# Side-chain swaps in a minibinder against a DUF86 domain-containing protein

The target was a DUF86 domain-containing protein from a Latescibacteria bacterium.

Target sequence: MVQVKELDRISSAIGDIERFFDDMSRMRICEEVSEEDLKGFYAASMVLLAVINRAIDLANEVILLYGWEEPFSYAEAFRVLERQEVIDKDLCRRLVVLVRLRNFLSHEYHRATERDIRQACELIGSVREFVAAVEDWIKRYGGQ

Starting binder sequence: SSSFLSLFASSSSSSLARWLARFVARSVRSGDEDEDEAIEEAMEVLDEDEQELFLYLFEEEMR

Backbone model:
Amino acid sequence: MVQVKELDRISSAIGDIERFFDDMSRMRICEEVSEEDLKGFYAASMVLLAVINRAIDLANEVILLYGWEEPFSYAEAFRVLERQEVIDKDLCRRLVVLVRLRNFLSHEYHRATERDIRQACELIGSVREFVAAVEDWIKRYGGQ
Amino acid sequence: SSSFLSLFASSSSSSLARWLARFVARSVRSGDEDEDEAIEEAMEVLDEDEQELFLYLFEEEMR
């Protein structure tokens, strides 16, 4: 049975992700990454973390909607979706790298470097691809 | 050898492997991750050429 609440939470997660990408554009997050600009560096860290966290939330809501196996980790959430063919292997790989970056930024941010943030910036477009894949899946298979 | 060195010439595909080798080495040295598990997880996100470069660079970082 399709739950209206899961569809609402999926829609909310997608909207939040889109808003964060708008914020990134306005703040030029991935255009000027420098450790010497501490305000910019921490702002980039926070917004990238927010985007990745909401992508994880979106993955978990999709899993719940379709009654698939509960993932044992954030990375496994994307692997469940790859096994179900919501996303392909290449996209899953990139999202799992973003999970590793998210774990690092959450716990070890004081050791994060300009290079770490640039790597996140190079991969963050994968979250847009993920949103598109979820939207296409739901359009194709409905909320079931 | 020379085939291994040619992997360093592939700049775009090697970028992820180079970053990941340093990233994983940092995490293992600090005790945040088990080495075998961290290597296995890294290998899952890399293609065959990237895996070869990752292992070489990781060994260098851990010396």
């Amino acid at each position: 049975m399709v739950q209206v609440k899961e569809l609402d939470r999926i829609s909310s997660a997608i909207g939040d992700i889109e808003r964060f990408f708008d914020d990134m554009s306005r703040m030029r997050i991935c255009e000027e990454v420098s450790e010497e600009d501490l305000k910019g560096f921490y702002a980039a860290s926070m917004v990238l973390l927010a985007v990745i966290n909401r992508a994880i939330d979106l993955a978990n809501e999709v899993i719940l909607l379709y009654g698939w196996e509960e993932p044992f980790s954030y990375a496994e959430a994307f692997r469940v979706l790859e096994r179900q063919e919501v996303i392909d292997k290449d996209l899953c790989r990139r999202l799992v790298v973003l999970v590793r970056l998210r774990n690092f930024l959450s716990h070890e941010y004081h050791r994060a470097t300009e290079r770490d943030i640039r790597q996140a910036c190079e991969l963050i477009g994968s979250v847009r691809e993920f949103v598109a894949a979820v939207e296409d899946w739901i359009k194709r298979y409905g909320g079931q | 050898s020379s085939s291994f060195l040619s992997l360093f010439a592939s700049s775009s595909s090697s970028s992820l492997a180079r970053w990941l080798a340093r990233f994983v080495a940092r995490s293992v040295r600090s005790g945040d991750e088990d080495e075998d598990e961290a290597i296995e997880e890294a290998m899952e996100v890399l293609d065959e050429d990237e895996q070869e470069l990752f292992l070489y660079l990781f060994e260098e970082e851990m010396r």

All structures and effects described here were predicted by a structural model and, though plausible, have not been verified by measurement.

Mutant 1. Val24Ile/Ser30Asp altered two residues in the binder's second helix, where Val24 grazed the target's Arg100 and Ser30 its Arg111. Predicted engagement of the target persisted essentially unchanged, and the starting design remained the baseline. The larger Ile24 packed against Arg100 and Asp30 formed a salt bridge with Arg111, but these contacts brought no evident gain.

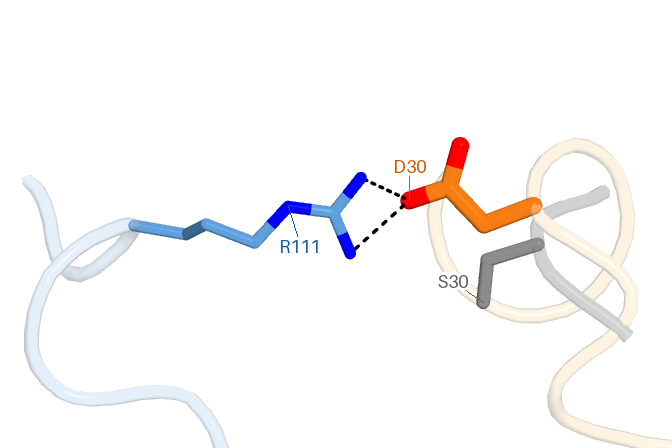
Ser30Asp near the target's Arg111, with the old side chain in gray, the new one in orange and target residues in blue. In every panel, a dashed line is a polar contact in that particular model; the text goes by what most predictions agree on, which may be fewer bonds.

Mutant 2. Leu16Met/Leu20Ile replaced two leucines in the same helix, Leu16 lightly touching the target's Val97 and Gln119, and Leu20 its Arg100. The pair was expected to weaken binding and was set aside. No reliable bound arrangement emerged. Both swaps preserved hydrophobic character, so side-chain shape may have mattered, although such faint original contacts explained little.

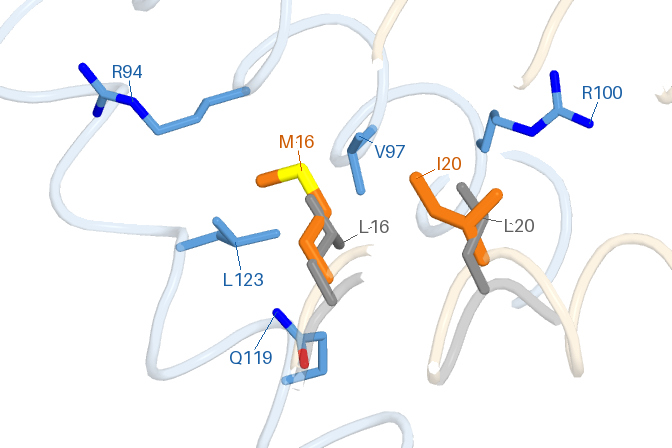
Leu16Met/Leu20Ile beside the target's Val97, Arg100 and Gln119.

Mutant 3. Glu41Arg/Leu46Tyr changed a third-helix glutamate that formed a salt bridge with the target's Arg100, and a loop leucine that brushed its Arg93. With these swaps, predicted affinity fell, and the baseline stood. The model could not place the mutant with confidence. Putting a positive charge opposite Arg100 plausibly turned attraction into repulsion, though the bulkier tyrosine may also have contributed.

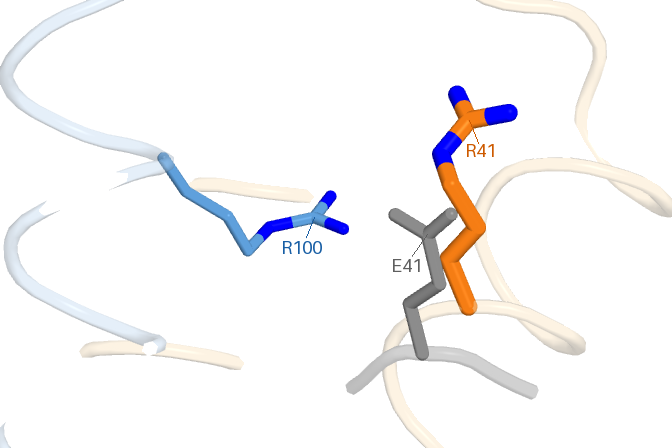
Glu41Arg beside the target's Arg100.

Mutant 4. In Phe23Leu/Ser30Asp, the binder gave up a second-helix ring that lay against the target's Arg100 and Phe104, along with the serine near its Arg111. In the presence of these swaps, modelled binding appeared diminished, and neither was kept. The binder's position became uncertain. Since Asp30 had been tolerated in mutant 1, suspicion fell on Leu23, which could neither stack like a ring nor hydrogen-bond to arginine.

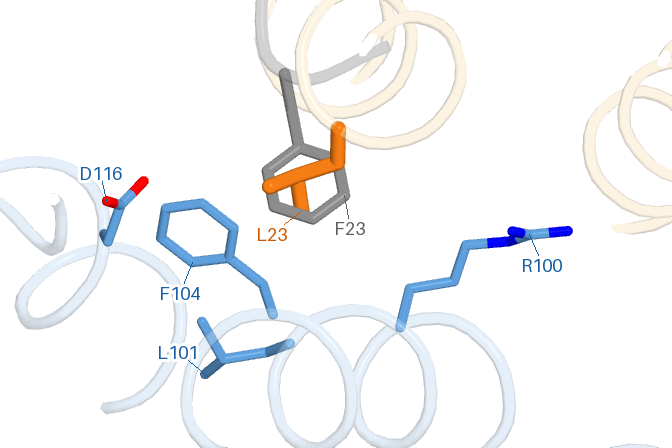
Phe23Leu near the target's Arg100, Leu101 and Phe104.

Mutant 5. Ser30Asp/Val45Arg combined the same serine swap with replacement of a third-helix valine nestled against the target's Arg93, Val96 and Val97. With both present, the binder's hold was predicted to loosen, so the baseline was retained. No dependable complex was obtained. Arg45 was the likelier cause, since it brought a long, positive side chain to a patch of valines flanked by arginines.

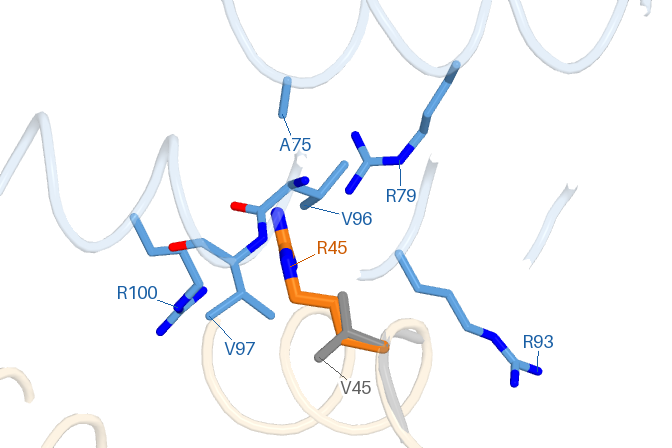
Val45Arg, overlaid on the baseline's pose, near the target's Arg93, Val96, Val97 and Arg100.

Mutant 6. Phe23Met/Val45Glu revisited the binder's ring against the target's Arg100 and Phe104, and its valine against Arg93, Val96 and Val97. These swaps yielded a looser predicted binder and were dropped. The bound geometry was again unresolved. Both charges had now accompanied a loss at position 45, suggesting that the patch preferred a small nonpolar partner, although Met23 could have shared the blame.

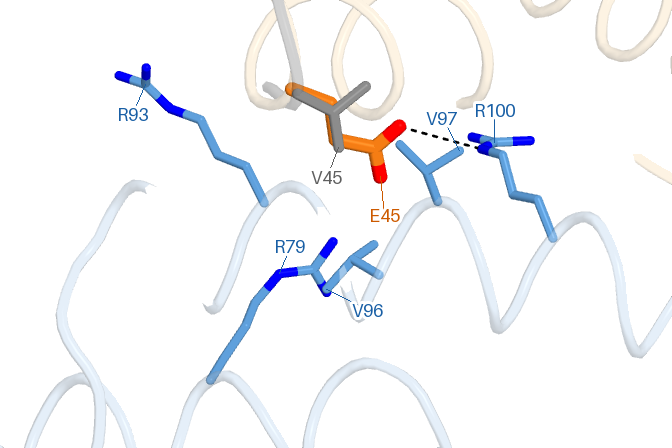
Val45Glu near the target's Arg93, Val96 and Val97.

Mutant 7. Phe23Asn/Asp47Thr exchanged that same ring, together with a binder loop aspartate that only skimmed the target's Arg93. Predicted engagement intensified greatly, and this mutant became the baseline. Asn23 hydrogen-bonded to the target's Arg100, while Thr47 remained peripheral. The binder's Ser15 gained hydrogen bonds to the target's Gln119 and Glu122, its Trp19 traded packing on Val97 for Arg100, and its Glu41 lost the bridge to Arg100. A compact hydrogen-bond acceptor probably suited this arginine better than hydrophobic bulk did, but the two swaps were never separated.

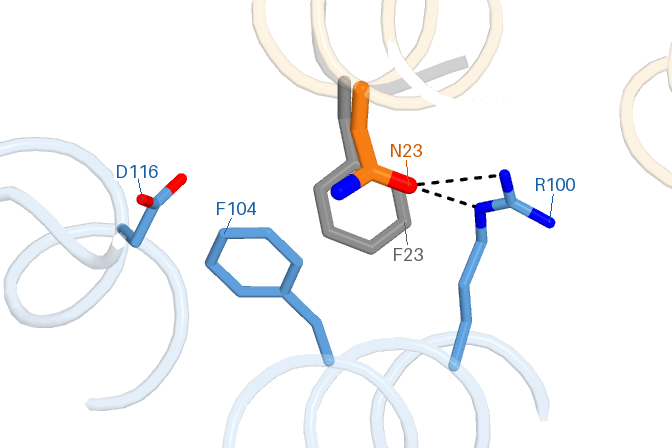
Phe23Asn beside the target's Arg100, Phe104 and Asp116.

Mutant 8. Ser15Arg/Trp19Ser involved two residues in the binder's second helix. Ser15 hydrogen-bonded to the target's Gln119 and Glu122, while Trp19 packed on its Arg100, Leu101 and Gln119 and hydrogen-bonded to Asp116. The combination was expected to weaken binding and was not adopted. The binder shifted, leaving Arg15 merely resting on Glu122 and Ser19 on Gln119. Its Leu16 reached the target's Arg93, Arg94 and Leu123, but its Val45 left Val97 and its Glu44 lost a bridge to Arg79. Serine was probably too small to cover the surface that the ring had buried.

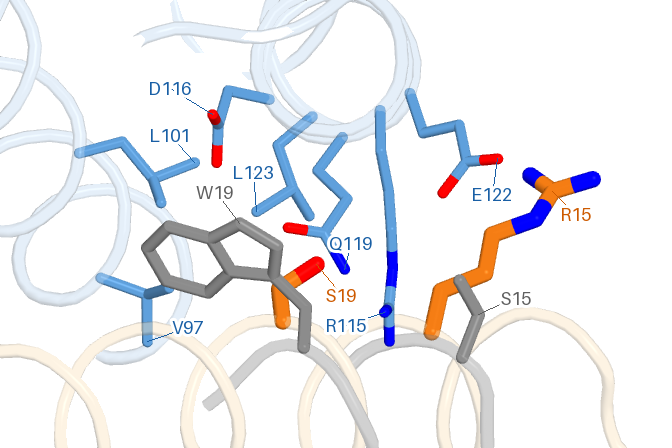
Trp19Ser/Ser15Arg near the target's Leu101, Asp116, Gln119 and Glu122.

Mutant 9. Trp19Phe/Asp32Lys replaced the same tryptophan and a binder loop aspartate lying near the like-charged Glu108 of the target. Through these swaps, predicted affinity rose sharply, and both entered the baseline. In a shifted pose, Phe19 packed against the target's Val97, Arg100, Leu101 and Leu123, and Lys32 formed a salt bridge with Glu108. The binder's Leu16 settled on the target's Arg94, Leu20 on Val97, and Arg22 paired with Asp116. The binder lost its Ser15 bond to Gln119, Glu44 bridge to Arg79 and Val45 packing on Val96. A better-seated ring and relief of repulsion could each have helped.

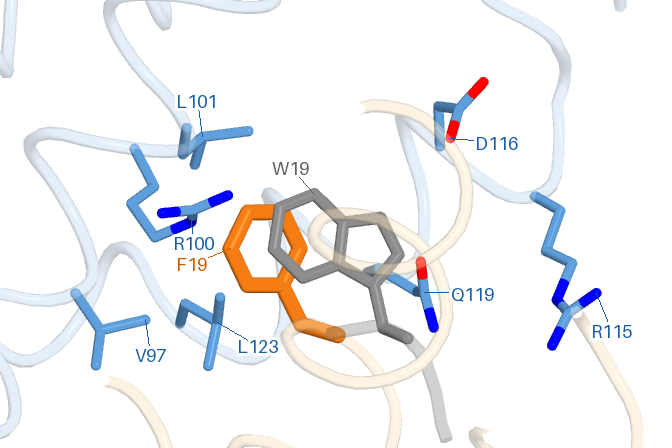
Trp19Phe among the target's Val97, Arg100, Leu101 and Leu123.

Mutant 10. Phe8Leu/Ser12Asn altered binder residues in the first and second helices, neither in lasting contact with the target. In their presence, modelled binding appeared unaffected, and the baseline stayed. Leu8 and Asn12 also made no steady contact, consistent with positions outside the interface.

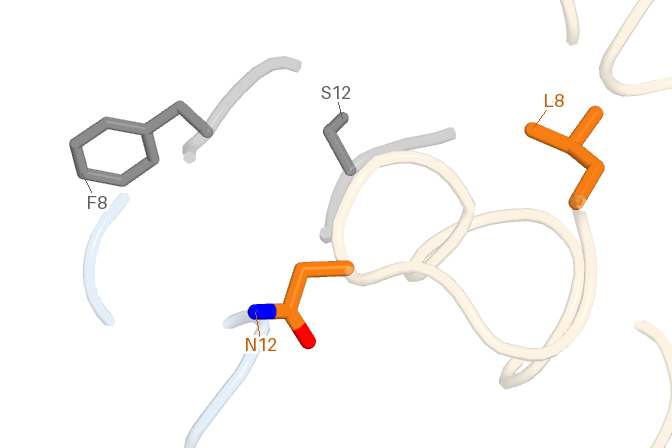
Ser12Asn/Phe8Leu, with the old binder overlaid on the new pose and no target residue near enough to draw.

Mutant 11. Ser15Gln/Glu33Leu changed the binder's serine that hydrogen-bonded to the target's Glu122 and a loop glutamate that formed a salt bridge with its Arg100. With both present, the binder's hold was predicted to loosen severely, and the mutant was discarded. No trustworthy pose was found. Leucine could not balance the charge of Arg100, a likely cost, though an effect of the longer Gln15 could not be excluded.

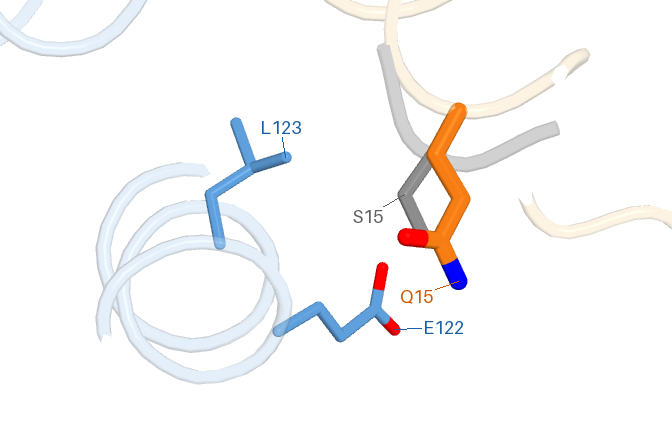
Ser15Gln near the target's Glu122 and Leu123.

Mutant 12. Arg26Lys/Glu33Met replaced that glutamate again, along with a second-helix arginine that packed on the target's Phe104 and paired with its Asp116. The swaps yielded a far looser predicted binder, leaving the baseline in place. Lys26 kept the salt bridge but lost the packing, perhaps for want of arginine's flat guanidinium group. Met33 hardly reached Arg100. Two large losses now shared the removal of Glu33, pointing to its charge without isolating it.

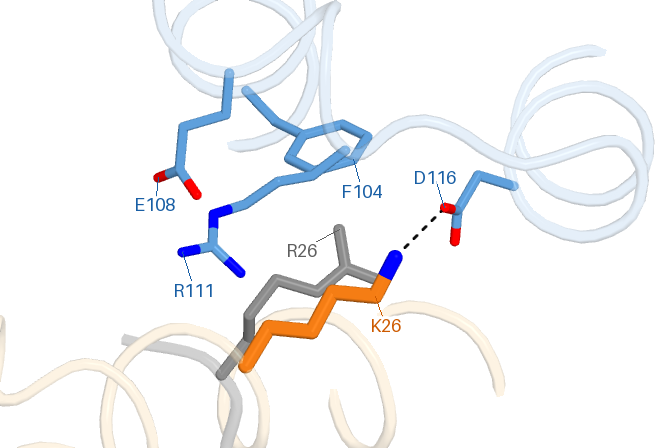
Arg26Lys near the target's Phe104 and Asp116.

Mutant 13. Ser2Pro/Ser30Glu changed binder serines at the amino terminus and in the second helix, neither of which steadily touched the target in this baseline. Predicted engagement intensified, and both swaps were carried forward. Pro2 made no steady contact, whereas Glu30 formed a salt bridge with the target's Arg111. Glu30 also lay near the target's Glu108, and the binder's Lys32 now approached Arg111, so each had a like-charged neighbor as well as a partner. The bridge may have completed a useful charge network, but Asp30 had bridged without benefit in the earlier setting of mutant 1, and proline's contribution was unknown.

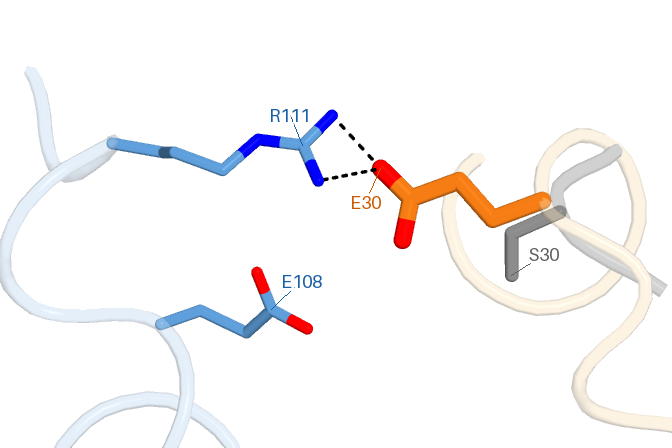
Ser30Glu beside the target's Glu108 and Arg111.

Mutant 14. Arg22His/Arg29Lys altered two arginines in the binder's second helix. Arg22 hydrogen-bonded to the target's Thr113, paired with Asp116 and packed on the like-charged Arg115, while Arg29 had no regular partner. The swaps were expected to leave binding as it was and were not retained. His22 still packed on Arg115 and hydrogen-bonded to Asp116 and Gln119, while Lys29 stayed free. New hydrogen bonds and reduced repulsion may have offset the lost interactions.

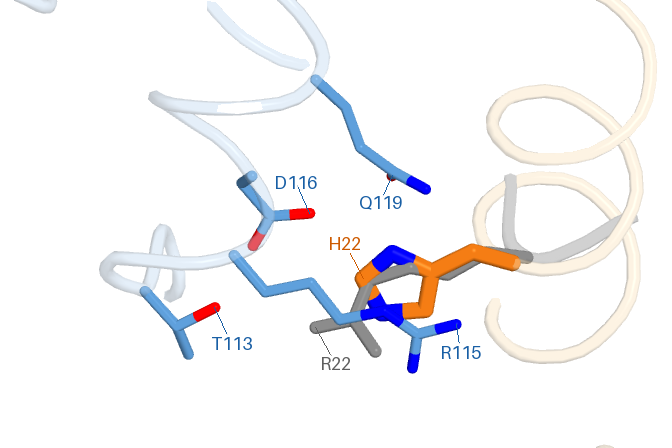
Arg22His among the target's Thr113, Arg115, Asp116 and Gln119.

Mutant 15. Arg22His/Arg63Gln repeated the swap opposite the target's Thr113, Arg115 and Asp116, and changed the binder's last residue, which had no stable target contact. Predicted affinity held steady, as did the baseline. His22 packed on Arg115 and hydrogen-bonded to Gln119, and Gln63 remained unengaged. A direct bond from position 22 to Asp116 thus seemed dispensable.

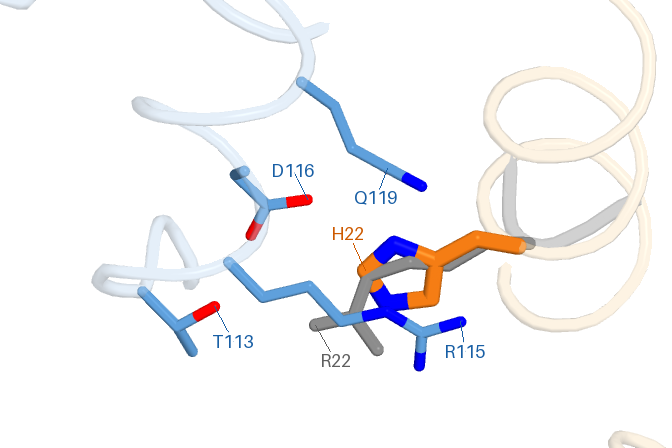
Arg22His near the target's Arg115, Asp116 and Gln119.

Mutant 16. Arg22His/Val24Ile joined the same arginine swap to one at the binder's valine that grazed the target's Arg100. In their presence, modelled binding appeared unaffected, and neither was adopted. His22 again met the target's Arg115 and Gln119, and Ile24 packed on Arg100. As in mutant 1, the extra packing apparently added little.

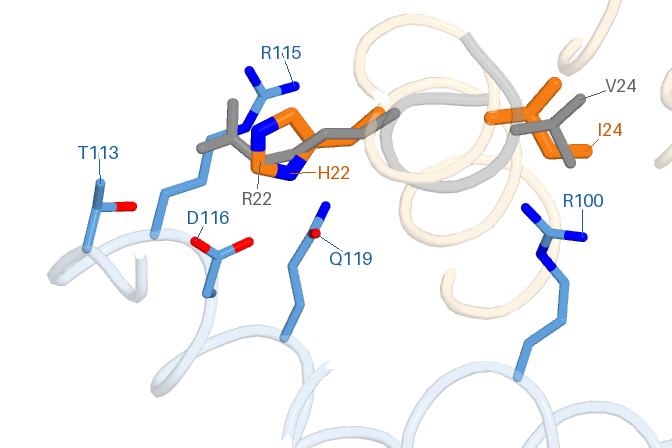
Arg22His/Val24Ile near the target's Arg100, Arg115, Asp116 and Gln119.

Mutant 17. Ser12Asn/Ser15Lys replaced the binder's unengaged Ser12 and its Ser15, which now rested against the target's Glu122. With both present, the binder's hold was predicted to stay about the same, and the baseline was kept. Asn12 remained free, and Lys15 packed on Glu122 without forming a salt bridge. Proximity of opposite charges was evidently not enough for a gain.

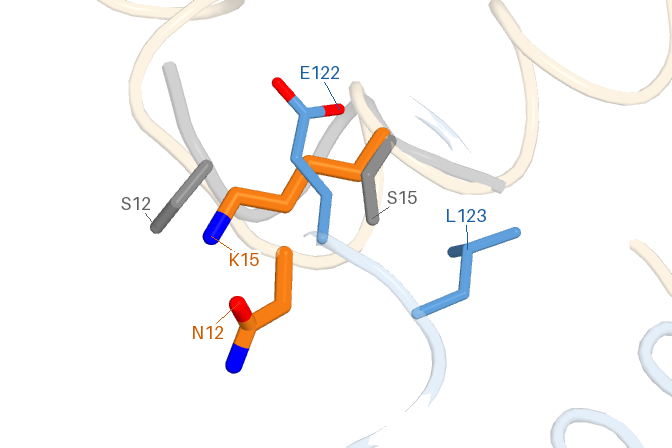
Ser15Lys/Ser12Asn near the target's Glu122 and Leu123.

Mutant 18. Ser15Gly/Lys32Tyr changed that serine again, together with the binder's loop lysine that paired with the target's Glu108 near Arg111. These swaps yielded a much looser predicted binder and were rejected. Gly15 scarcely touched the target's Glu122 and Leu123, and Tyr32 only brushed Glu108. Loss of the salt bridge was a plausible cause, as was glycine's tendency to destabilize helices.

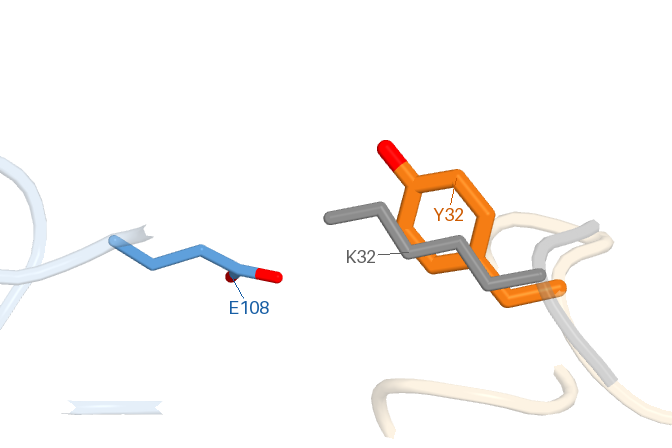
Lys32Tyr beside the target's Glu108.

Mutant 19. Arg18Tyr/Asn23Tyr altered two residues in the binder's second helix. Arg18 formed a salt bridge with the target's Glu122 and a hydrogen bond involving backbone with Gln119, while Asn23 packed on and hydrogen-bonded to Arg100. Predicted engagement waned markedly, and the baseline stood. The model gave no credible placement. Tyr18 lacked the charge to pair with Glu122, and Tyr23 returned bulk to a site that seemed to prefer a small amide, so either could have been responsible.

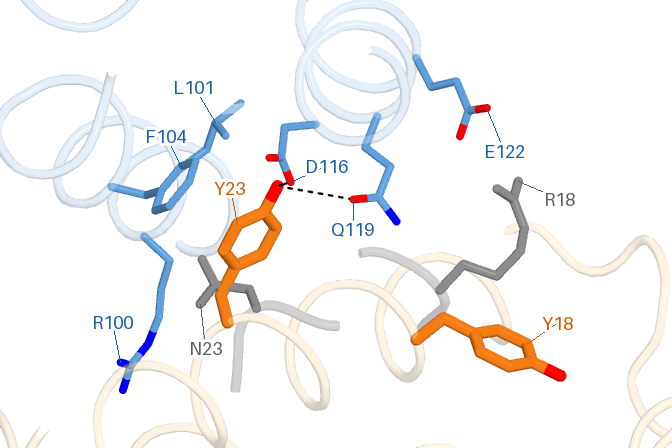
Asn23Tyr/Arg18Tyr near the target's Arg100, Phe104, Gln119 and Glu122.

The best design overall was mutant 13, which carried Ser2Pro/Trp19Phe/Phe23Asn/Ser30Glu/Asp32Lys/Asp47Thr. It was predicted to bind far better than the starting design, through a confidently modelled interface.

Final binder sequence: SPSFLSLFASSSSSSLARFLARNVARSVREGKEDEDEAIEEAMEVLTEDEQELFLYLFEEEMR

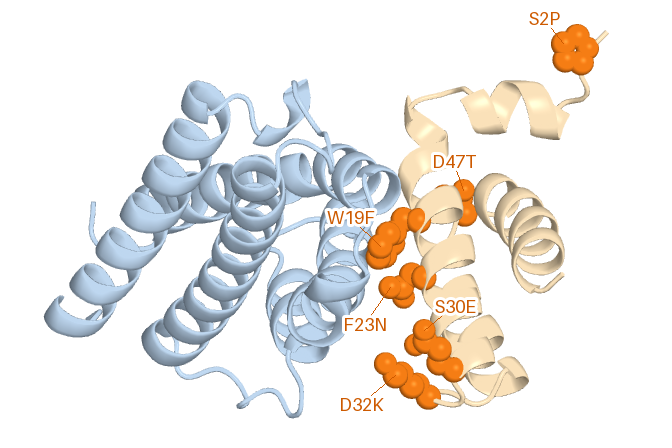
The final complex, with the target in pale blue, the binder in pale orange and side chains differing from the start as orange spheres.

The predictions favored a compact hydrophobic center, supplied mainly by the binder's second helix. Phenylalanine at binder position 19 covered the target's Val97, Leu101 and Leu123 and lay against Arg100 and Gln119, while the binder's Leu16, Leu20 and Val45 gathered around Val97. The target's Arg100 was best served by polar partners, a small amide at binder position 23 and a carboxylate at 33.

Around this center, the predictions favored matched charges. The binder's Arg18 paired with the target's Glu122, Arg22 and Arg26 with Asp116, Glu30 with Arg111, and Lys32 with Glu108, while Arg26 also packed on Phe104. From the binder's fourth helix, Glu50 and Glu61 reached the target's Arg93 and Arg115, though neither was varied. Binder position 22 accepted histidine, 24 isoleucine and 15 lysine, and positions 8, 12, 29 and 63 tolerated the swaps tried.

Because swaps came in pairs, the warnings were inferences. The predictions argued against a tiny side chain at binder position 19, hydrophobic or bulky ones at 23, a charge at 45, glycine at 15, and removal of the charges at 18, 32 and 33.